The target was the DUF3846 domain-containing protein from Mammaliicoccus sciuri.

Target sequence: MTQVILYDNKTRTFSQVIIPQRDVPYEFMCELLNCEMIELVSLTNDIDIFVDENGLLKEFTDINVLQDLKTGFQHQMTGKMLFVTADEEDGSTVGLSDEQVKYIIDNVVIKTVPAHLFL

Starting minibinder sequence: SFNPEYKPLSVRKSKEDGKTIITVVSEVTIEDDDGNKTVYTGVSTITYDPDGNFLLEITEFHR

Co-folded model of the target and the binder:
Amino acid sequence: MTQVILYDNKTRTFSQVIIPQRDVPYEFMCELLNCEMIELVSLTNDIDIFVDENGLLKEFTDINVLQDLKTGFQHQMTGKMLFVTADEEDGSTVGLSDEQVKYIIDNVVIKTVPAHLFL
Amino acid sequence: SFNPEYKPLSVRKSKEDGKTIITVVSEVTIEDDDGNKTVYTGVSTITYDPDGNFLLEITEFHR
């Protein structure tokens, strides 16, 4: 069983996604993010975030401001955000541990704001 | 560790393309390290293939 966390900028909600496979397929990640190409942004504690690679090139109505309250990391992204990790041995995309999920819940704050406030 | 408490409110079943979809609405309580509890409405969608094998579960957490 593999768990990942998805943030939906339109509903401003987190989701837990569970699949039976160990690896998270690339095409499945694209389906979750509703895009054709994804890019990786590293957080901390081996947590990675996938987003639409072309999100800033598309028409967007809002921007996600992510803060890690423990490390002070801050990043701005558009669209949905998918939280995953990588396998230490082969680098494949795999699900989060319960400790990594708890880290996200406790330390990651996302504010989704209208894009015109940033332009 | 991550250990949410679920209190089911409703369950419904549907079929799509031979797949079985179970939708569960729950109250979900999540406790942080300081003992603070946050209660969400959880909407879980659980998908099974035509043979009854688990395919996917998505739980949305709404405040």

All structures, and the consequences of every swap, were computed rather than measured.

## Round 1: Phe54 and Glu60

Changing the binder's phenylalanine 54 to leucine and glutamate 60 to asparagine lowered predicted affinity. In its loop, Phe54 had rested against the target's Met1, Ile18, Ile19 and Pro20, whereas the smaller leucine reached only Met1. Asn60, on strand 4, gained hydrogen bonds to the target's Thr13, Ser15 and Phe14 backbone, but these apparently could not repay the lost hydrophobic packing.

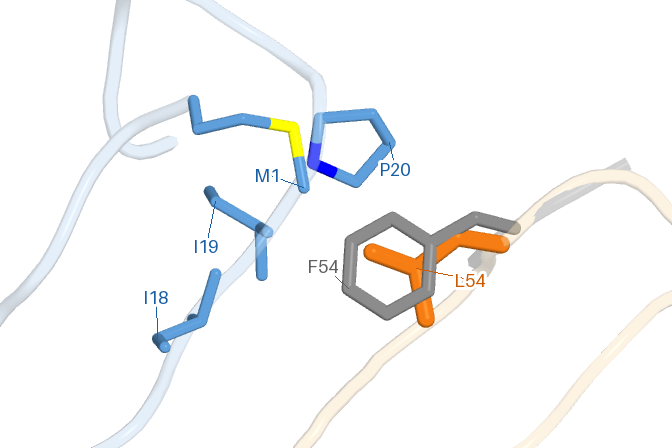
Phenylalanine 54 to leucine, with the old side chain gray, the new one orange, and target Met1, Ile18, Ile19 and Pro20 blue. Each close-up shows one of several predicted models, with close polar atoms joined by dashes; only those that persist from model to model count as bonds in the text.

## Round 2: Phe2, Phe54 and Ile58

Swapping phenylalanine 2 to tryptophan, phenylalanine 54 to asparagine and isoleucine 58 to asparagine gave a design that ranked far worse than the starting one. No reliable binding arrangement emerged. The asparagines replaced hydrophobic side chains that had covered the target's Met1 and Val17 through Pro20, a plausible cause, although no swap was isolated.

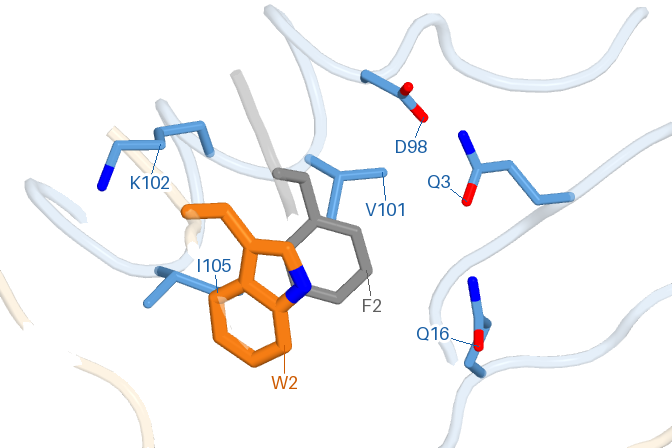
Phenylalanine 2 to tryptophan, overlaid on the earlier pose, with target Asp98, Val101, Lys102 and Ile105.

## Round 3: Ile30, Asp33 and Phe61

Together, isoleucine 30 to methionine, aspartate 33 to glutamate and phenylalanine 61 to asparagine were predicted to be very harmful. The binder's Ile30 had leaned on target Ile105, its Asp33 had formed a salt bridge with Lys102, and its Phe61 had lain over Ser15 and Gln16. The variant could not be placed with confidence, leaving it unclear which disturbance mattered.

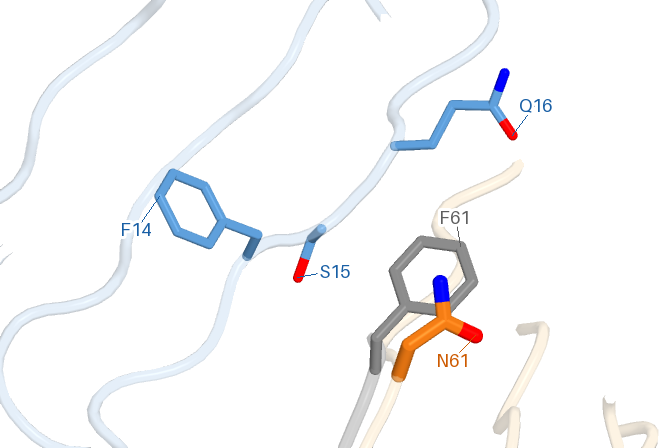
Phenylalanine 61 to asparagine, beside target Phe14, Ser15 and Gln16.

## Round 4: Phe2 and Phe54

With phenylalanine 2 changed to arginine and phenylalanine 54 to tyrosine, the design was expected to be a much weaker binder. Its position on the target was uncertain. Both loop phenylalanines had occupied largely nonpolar patches, so a charge near the target's Val101 and Ile105, or a hydroxyl near its Ile18 and Pro20, may have been costly to bury.

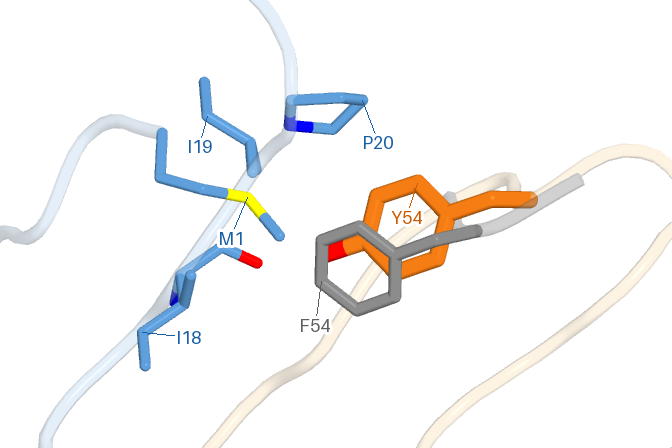
Phenylalanine 54 to tyrosine, overlaid on the earlier pose, with target Met1, Ile18, Ile19 and Pro20.

## Round 5: Ile30, Glu57 and Phe61

A variant combining isoleucine 30 to phenylalanine, glutamate 57 to methionine and phenylalanine 61 to isoleucine came out behind in the prediction. On strand 2, Phe30 still met target Ile105, but neighboring Glu31 lost its backbone hydrogen bond to target Lys102. On strand 4, Met57 preserved the contacts with target Ile18. Ile61 kept its backbone bond to target Phe14 but no longer covered Ser15 and Gln16, perhaps because a short, branched side chain lacks a ring's reach.

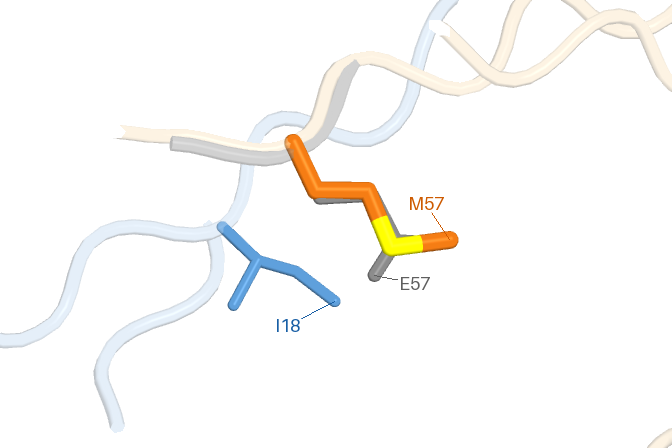
Glutamate 57 to methionine, beside target Ile18.

## Round 6: Phe2, Leu55 and Glu57

Changing phenylalanine 2 to tryptophan, leucine 55 to glutamate and glutamate 57 to glutamine raised predicted affinity, and this design became the incumbent. Trp2 retained the packing against Asp98, Val101 and Ile105 on the target's helix and also reached Lys102, although that contact did not persist in later designs. On strand 4, Glu55 only grazed the target, as leucine had, while Gln57 kept the backbone bond and packing with target Ile18.

The broader ring may have covered the helix better, but the three swaps shared the credit. Tryptophan's acceptance here also suggested that the asparagines had caused the loss in round 2.

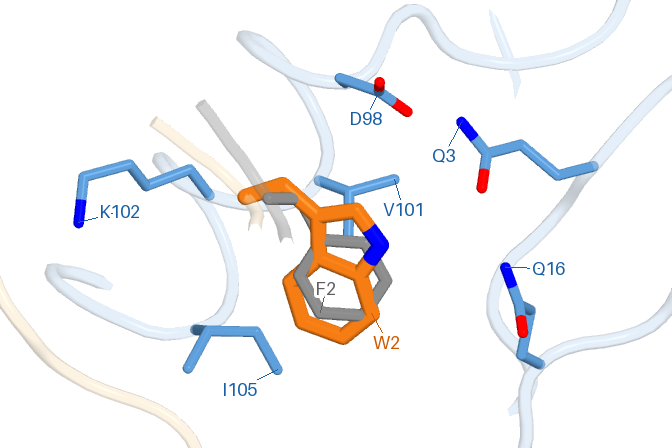
Phenylalanine 2 to tryptophan, with target Asp98, Val101, Lys102 and Ile105.

## Round 7: Asp33 and Ile58

The swaps of aspartate 33 to alanine and isoleucine 58 to serine ranked worse than the new incumbent. Alanine removed the loop's salt bridge to target Lys102, and serine merely brushed target Val17, against which isoleucine had packed. Either loss could have contributed, since alanine carries no charge and serine offers little hydrophobic surface to a valine.

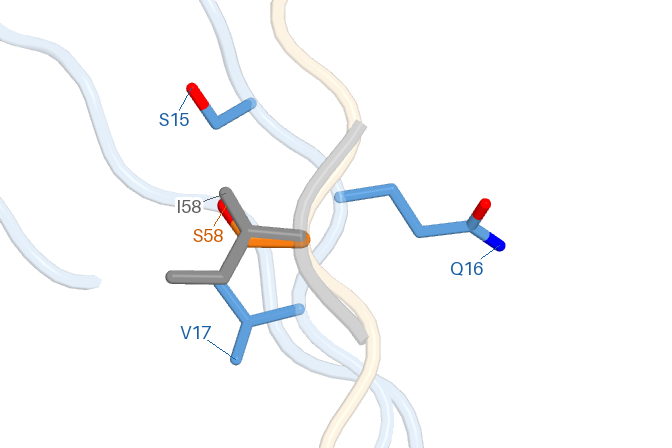
Isoleucine 58 to serine, beside target Ser15, Gln16 and Val17.

## Round 8: Tyr6 and Val25

Changing tyrosine 6 to phenylalanine and valine 25 to isoleucine was predicted to be helpful, and both swaps were carried forward. Tyr6, on strand 1, had only skimmed target Gln16, and neither Phe6 nor Ile25, on strand 2, touched the target consistently. The binder's Phe61 even lost its packing against Gln16. The contacts did not explain the gain, which may have arisen within the binder's own fold.

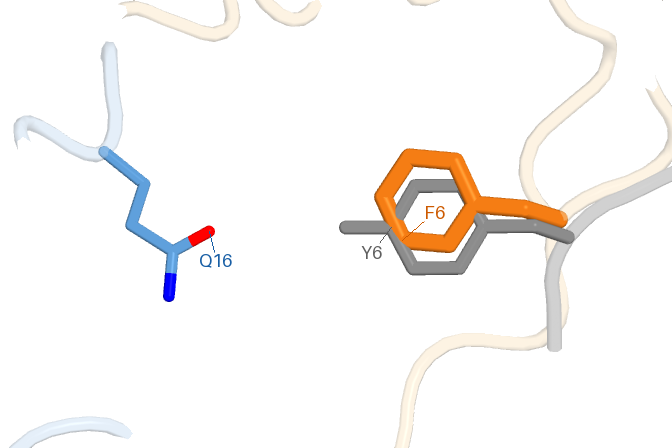
Tyrosine 6 to phenylalanine, with target Gln16.

## Round 9: Glu60 and Phe61

After glutamate 60 was changed to glutamine and phenylalanine 61 to tryptophan, predicted affinity was much lower. Yet Gln60 gained a hydrogen bond and packing with target Thr13, and Trp61 lay against target Gln16 while keeping the backbone bond to Phe14. These contacts offered no reason for the drop. As in round 1, new hydrogen bonding from position 60 accompanied a poorer result.

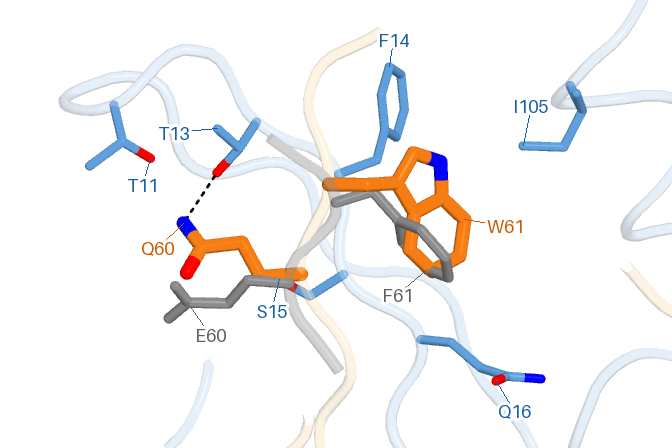
Phenylalanine 61 to tryptophan and glutamate 60 to glutamine, with target Thr13, Phe14, Ser15 and Gln16.

## Round 10: Glu55 and His62

Swapping glutamate 55 to leucine and histidine 62 to tyrosine left the design behind the incumbent in the prediction. Leu55 remained at the fringe of the target's Ile18 to Pro20 stretch, and Tyr62, late in strand 4, rested on target Thr13 as histidine had. The contacts gave no clear cause, though a largely unburied position 55 might favor a polar residue.

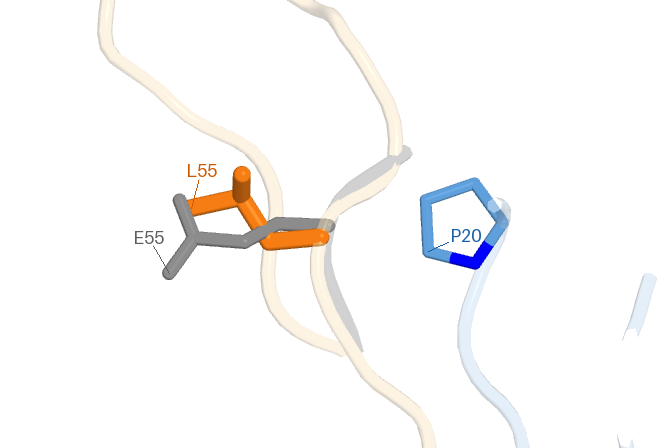
Glutamate 55 to leucine, near target Pro20.

## Round 11: Glu55 and Gln57

Pairing glutamate 55 to leucine with glutamine 57 to valine was expected to give a weaker binder. Val57 maintained the backbone bond and packing with target Ile18, Leu55 made only glancing contact, and the binder's Phe61 regained target Gln16. With no evident loss at the interface, suspicion fell on the leucine shared with round 10, although it was never tested alone.

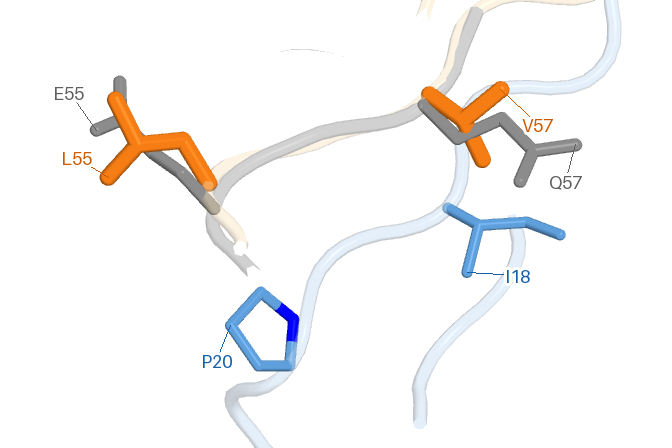
Glutamine 57 to valine and glutamate 55 to leucine, with target Ile18 and Pro20.

## Round 12: Trp2 and Glu55

The combination of tryptophan 2 to histidine and glutamate 55 to phenylalanine ranked far worse. It yielded no dependable model of the complex. Histidine is smaller and more polar than tryptophan and probably covered the target's Val101 and Ile105 less well, while phenylalanine put a hydrophobic ring where the binder had scarcely met the target.

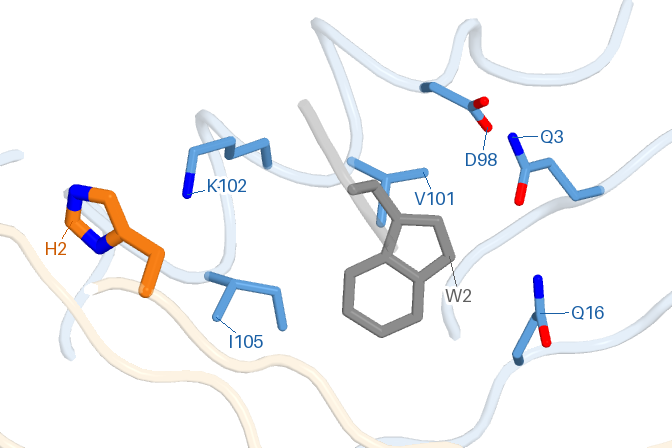
Tryptophan 2 to histidine, overlaid on the earlier pose, with target Asp98, Val101 and Ile105.

## Round 13: Glu5, Leu56 and Gln57

Taken together, glutamate 5 to threonine, leucine 56 to methionine and glutamine 57 to isoleucine were predicted to be harmful. Position 5, on strand 1, had no lasting target contact in either form. Met56 kept leucine's contact with target Phe28 and extended to Val17 and Ile19, and the binder's Glu31 gained a backbone hydrogen bond to Lys102. Ile57, however, held target Ile18 through the backbone alone. That lost packing, or the cost of immobilizing a flexible methionine, may have outweighed the additions.

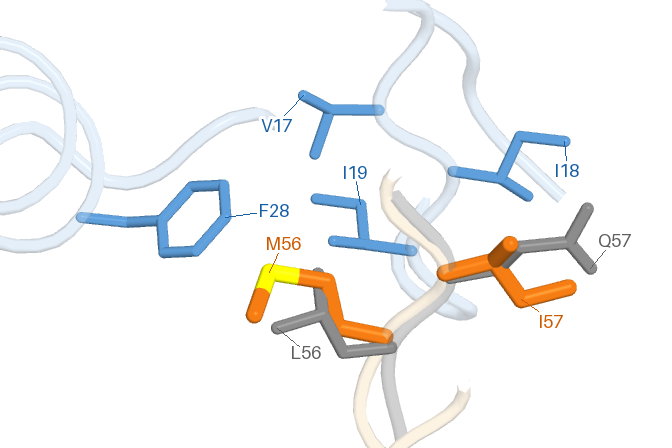
Leucine 56 to methionine and glutamine 57 to isoleucine, with target Val17, Ile18, Ile19 and Phe28.

## Round 14: Trp2, Asp33 and Gln57

Changing tryptophan 2 to phenylalanine, aspartate 33 to glutamate and glutamine 57 to methionine lowered predicted affinity. Phe2 and Met57 kept their predecessors' partners, but Glu33 lost the salt bridge to target Lys102 while staying near the negative charge of target Asp106. Uncompensated repulsion, or the smaller ring at position 2, could explain the decline, which came despite added contacts from the binder's Glu31 to Lys102 and its Phe61 to Gln16.

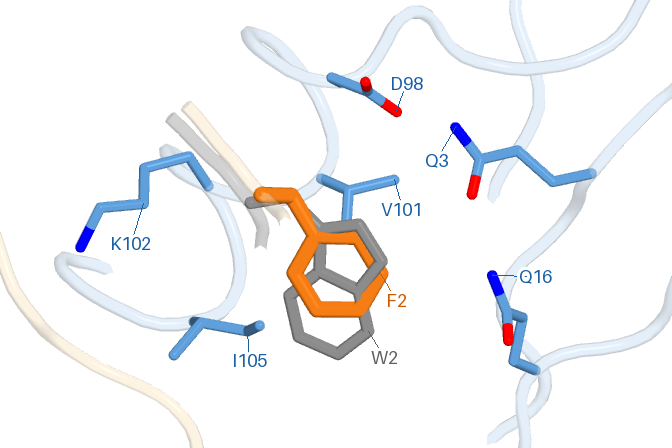
Tryptophan 2 to phenylalanine, with target Asp98, Val101, Lys102 and Ile105.

## Round 15: Phe54, Leu56 and Phe61

A design carrying phenylalanine 54 to glutamate, leucine 56 to arginine and phenylalanine 61 to lysine came out far behind in the prediction. Its placement was too uncertain for new contacts to be read. Charged groups had replaced the side chains facing the target's Met1, Ile18, Ile19, Pro20 and Phe28, nonpolar residues that probably offered them little compensation for leaving water.

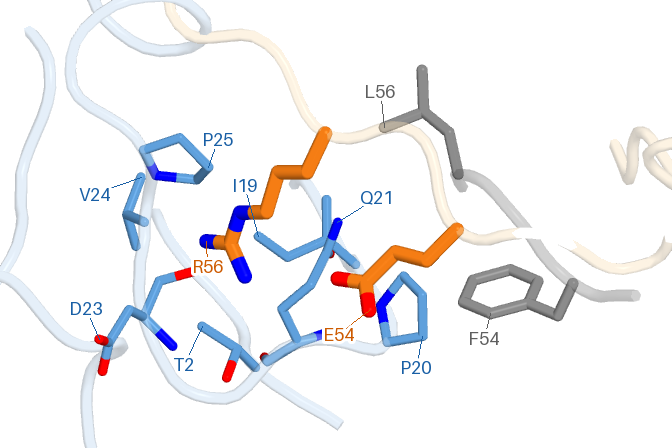
Phenylalanine 54 to glutamate and leucine 56 to arginine, overlaid on the earlier pose, with target Ile19, Pro20, Gln21 and Asp23.

## Round 16: Trp2, Thr59 and His62

Swapping tryptophan 2 to alanine, threonine 59 to methionine and histidine 62 to leucine was expected to produce a far weaker binder. No trustworthy complex was obtained. Alanine presumably could not span the target's Asp98, Val101 and Ile105 as tryptophan had. The other swaps may also have disturbed strand 4, where Thr59 had paired with the backbone of target Gln16 and His62 had met target Thr13.

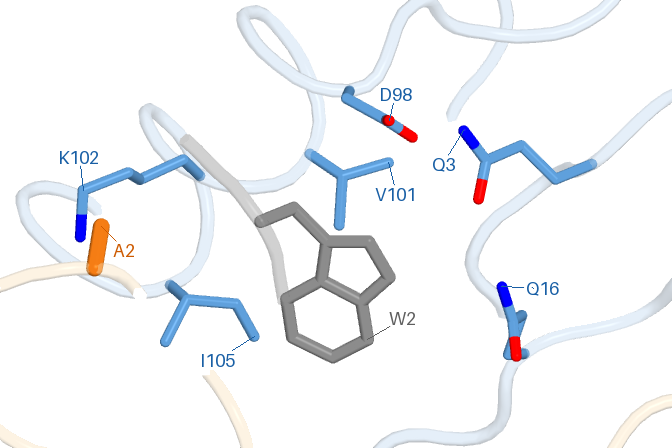
Tryptophan 2 to alanine, overlaid on the earlier pose, with target Asp98, Val101 and Ile105.

## Round 17: Trp2, Asp51 and His62

The swaps of tryptophan 2 to phenylalanine, aspartate 51 to asparagine and histidine 62 to aspartate were predicted to be strongly harmful. The binding geometry was left unresolved. Phe2 had supported a defined interface in earlier designs, and loop residue Asp51 had made no regular target contact. Replacing the ring beside target Thr13 with a short, charged side chain was therefore a plausible but unproven cause.

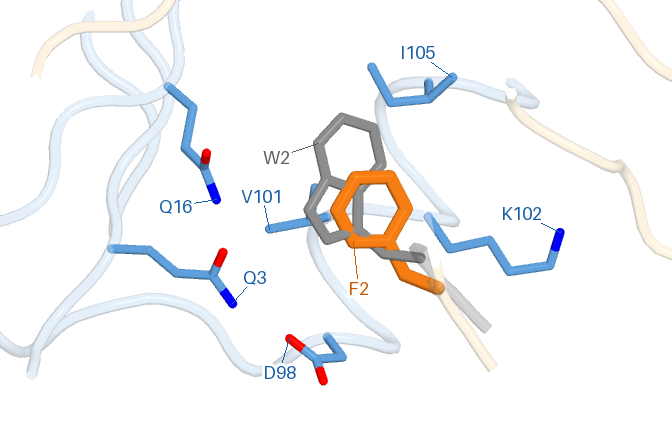
Tryptophan 2 to phenylalanine, overlaid on the earlier pose, with target Asp98, Val101 and Ile105.

## Round 18: Thr23 and Asp33

With threonine 23 changed to valine and aspartate 33 to lysine, the design came out ahead in the prediction and became the incumbent. Asp33 had bridged to target Lys102 at the price of lying near the like-charged Asp106. Lys33 gave up that bridge but packed against Asp106 and made a backbone hydrogen bond to it, while the binder's Glu31 recovered its backbone bond to Lys102.

Lysine plausibly suited this site because it both relieved the repulsion and engaged Asp106, whereas alanine had only relieved it and glutamate had done neither. Val23, on strand 2, lacked stable target contact, like the threonine before it, but may have contributed through the fold.

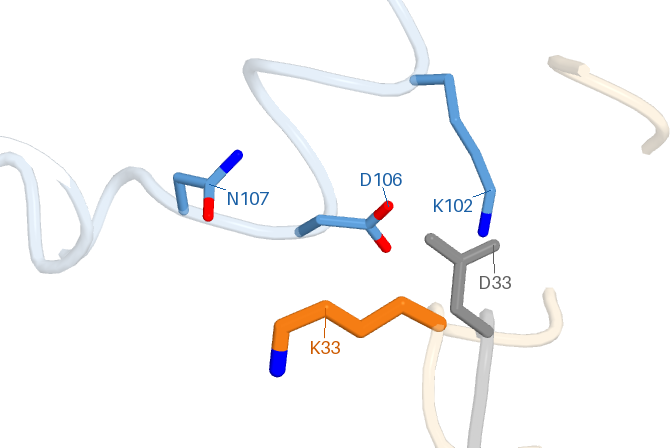
Aspartate 33 to lysine, with target Lys102, Asp106 and Asn107.

## The resulting design and the target's preferences

The round 18 design was the best overall, ranking far better than the start, and its interface was predicted with confidence. It carried Trp2, Glu55 and Gln57 from round 6, Phe6 and Ile25 from round 8, and Val23 and Lys33 from round 18.

Final sequence: SWNPEFKPLSVRKSKEDGKTIIVVISEVTIEDKDGNKTVYTGVSTITYDPDGNFELQITEFHR

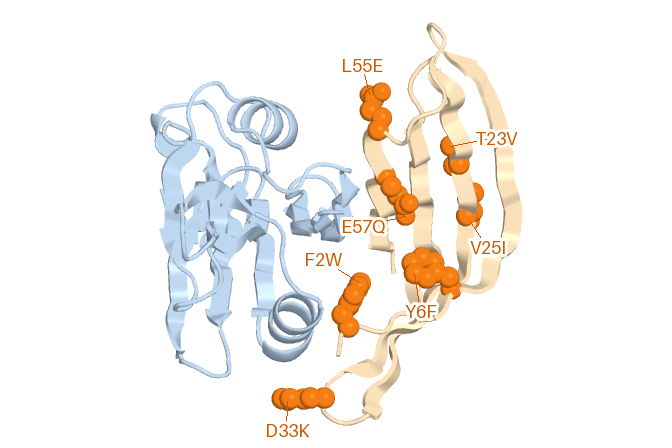
The whole final complex, with the target pale blue, the binder pale orange, and side chains that differ from the start as orange spheres.

The predictions favored a binder strand paired with the target's, through backbone hydrogen bonds from binder positions 57, 59 and 61 to target Ile18, Gln16 and Phe14. Around this pairing they favored hydrophobic cover, with Phe54 on the target's Met1 and Ile18 to Pro20, Leu56 on its Phe28, and Ile58 on its Val17. The binder's Phe61 and His62 supplied rings beside target Gln16 and Thr13, and every design replacing either ranked lower. Against the target's helix, the preference was for a large aromatic at position 2, over Val101 and Ile105, and a lysine at position 33, beside Asp106. Glutamate at 55 and glutamine at 57 fared better than hydrophobic alternatives.

Because swaps always came in groups, each of these preferences remained an inference. The predictions argued against small or polar residues at positions 2 and 58, charges on the hydrophobic patch, an acidic residue facing target Asp106, and even conservative replacements of the binder's Phe54.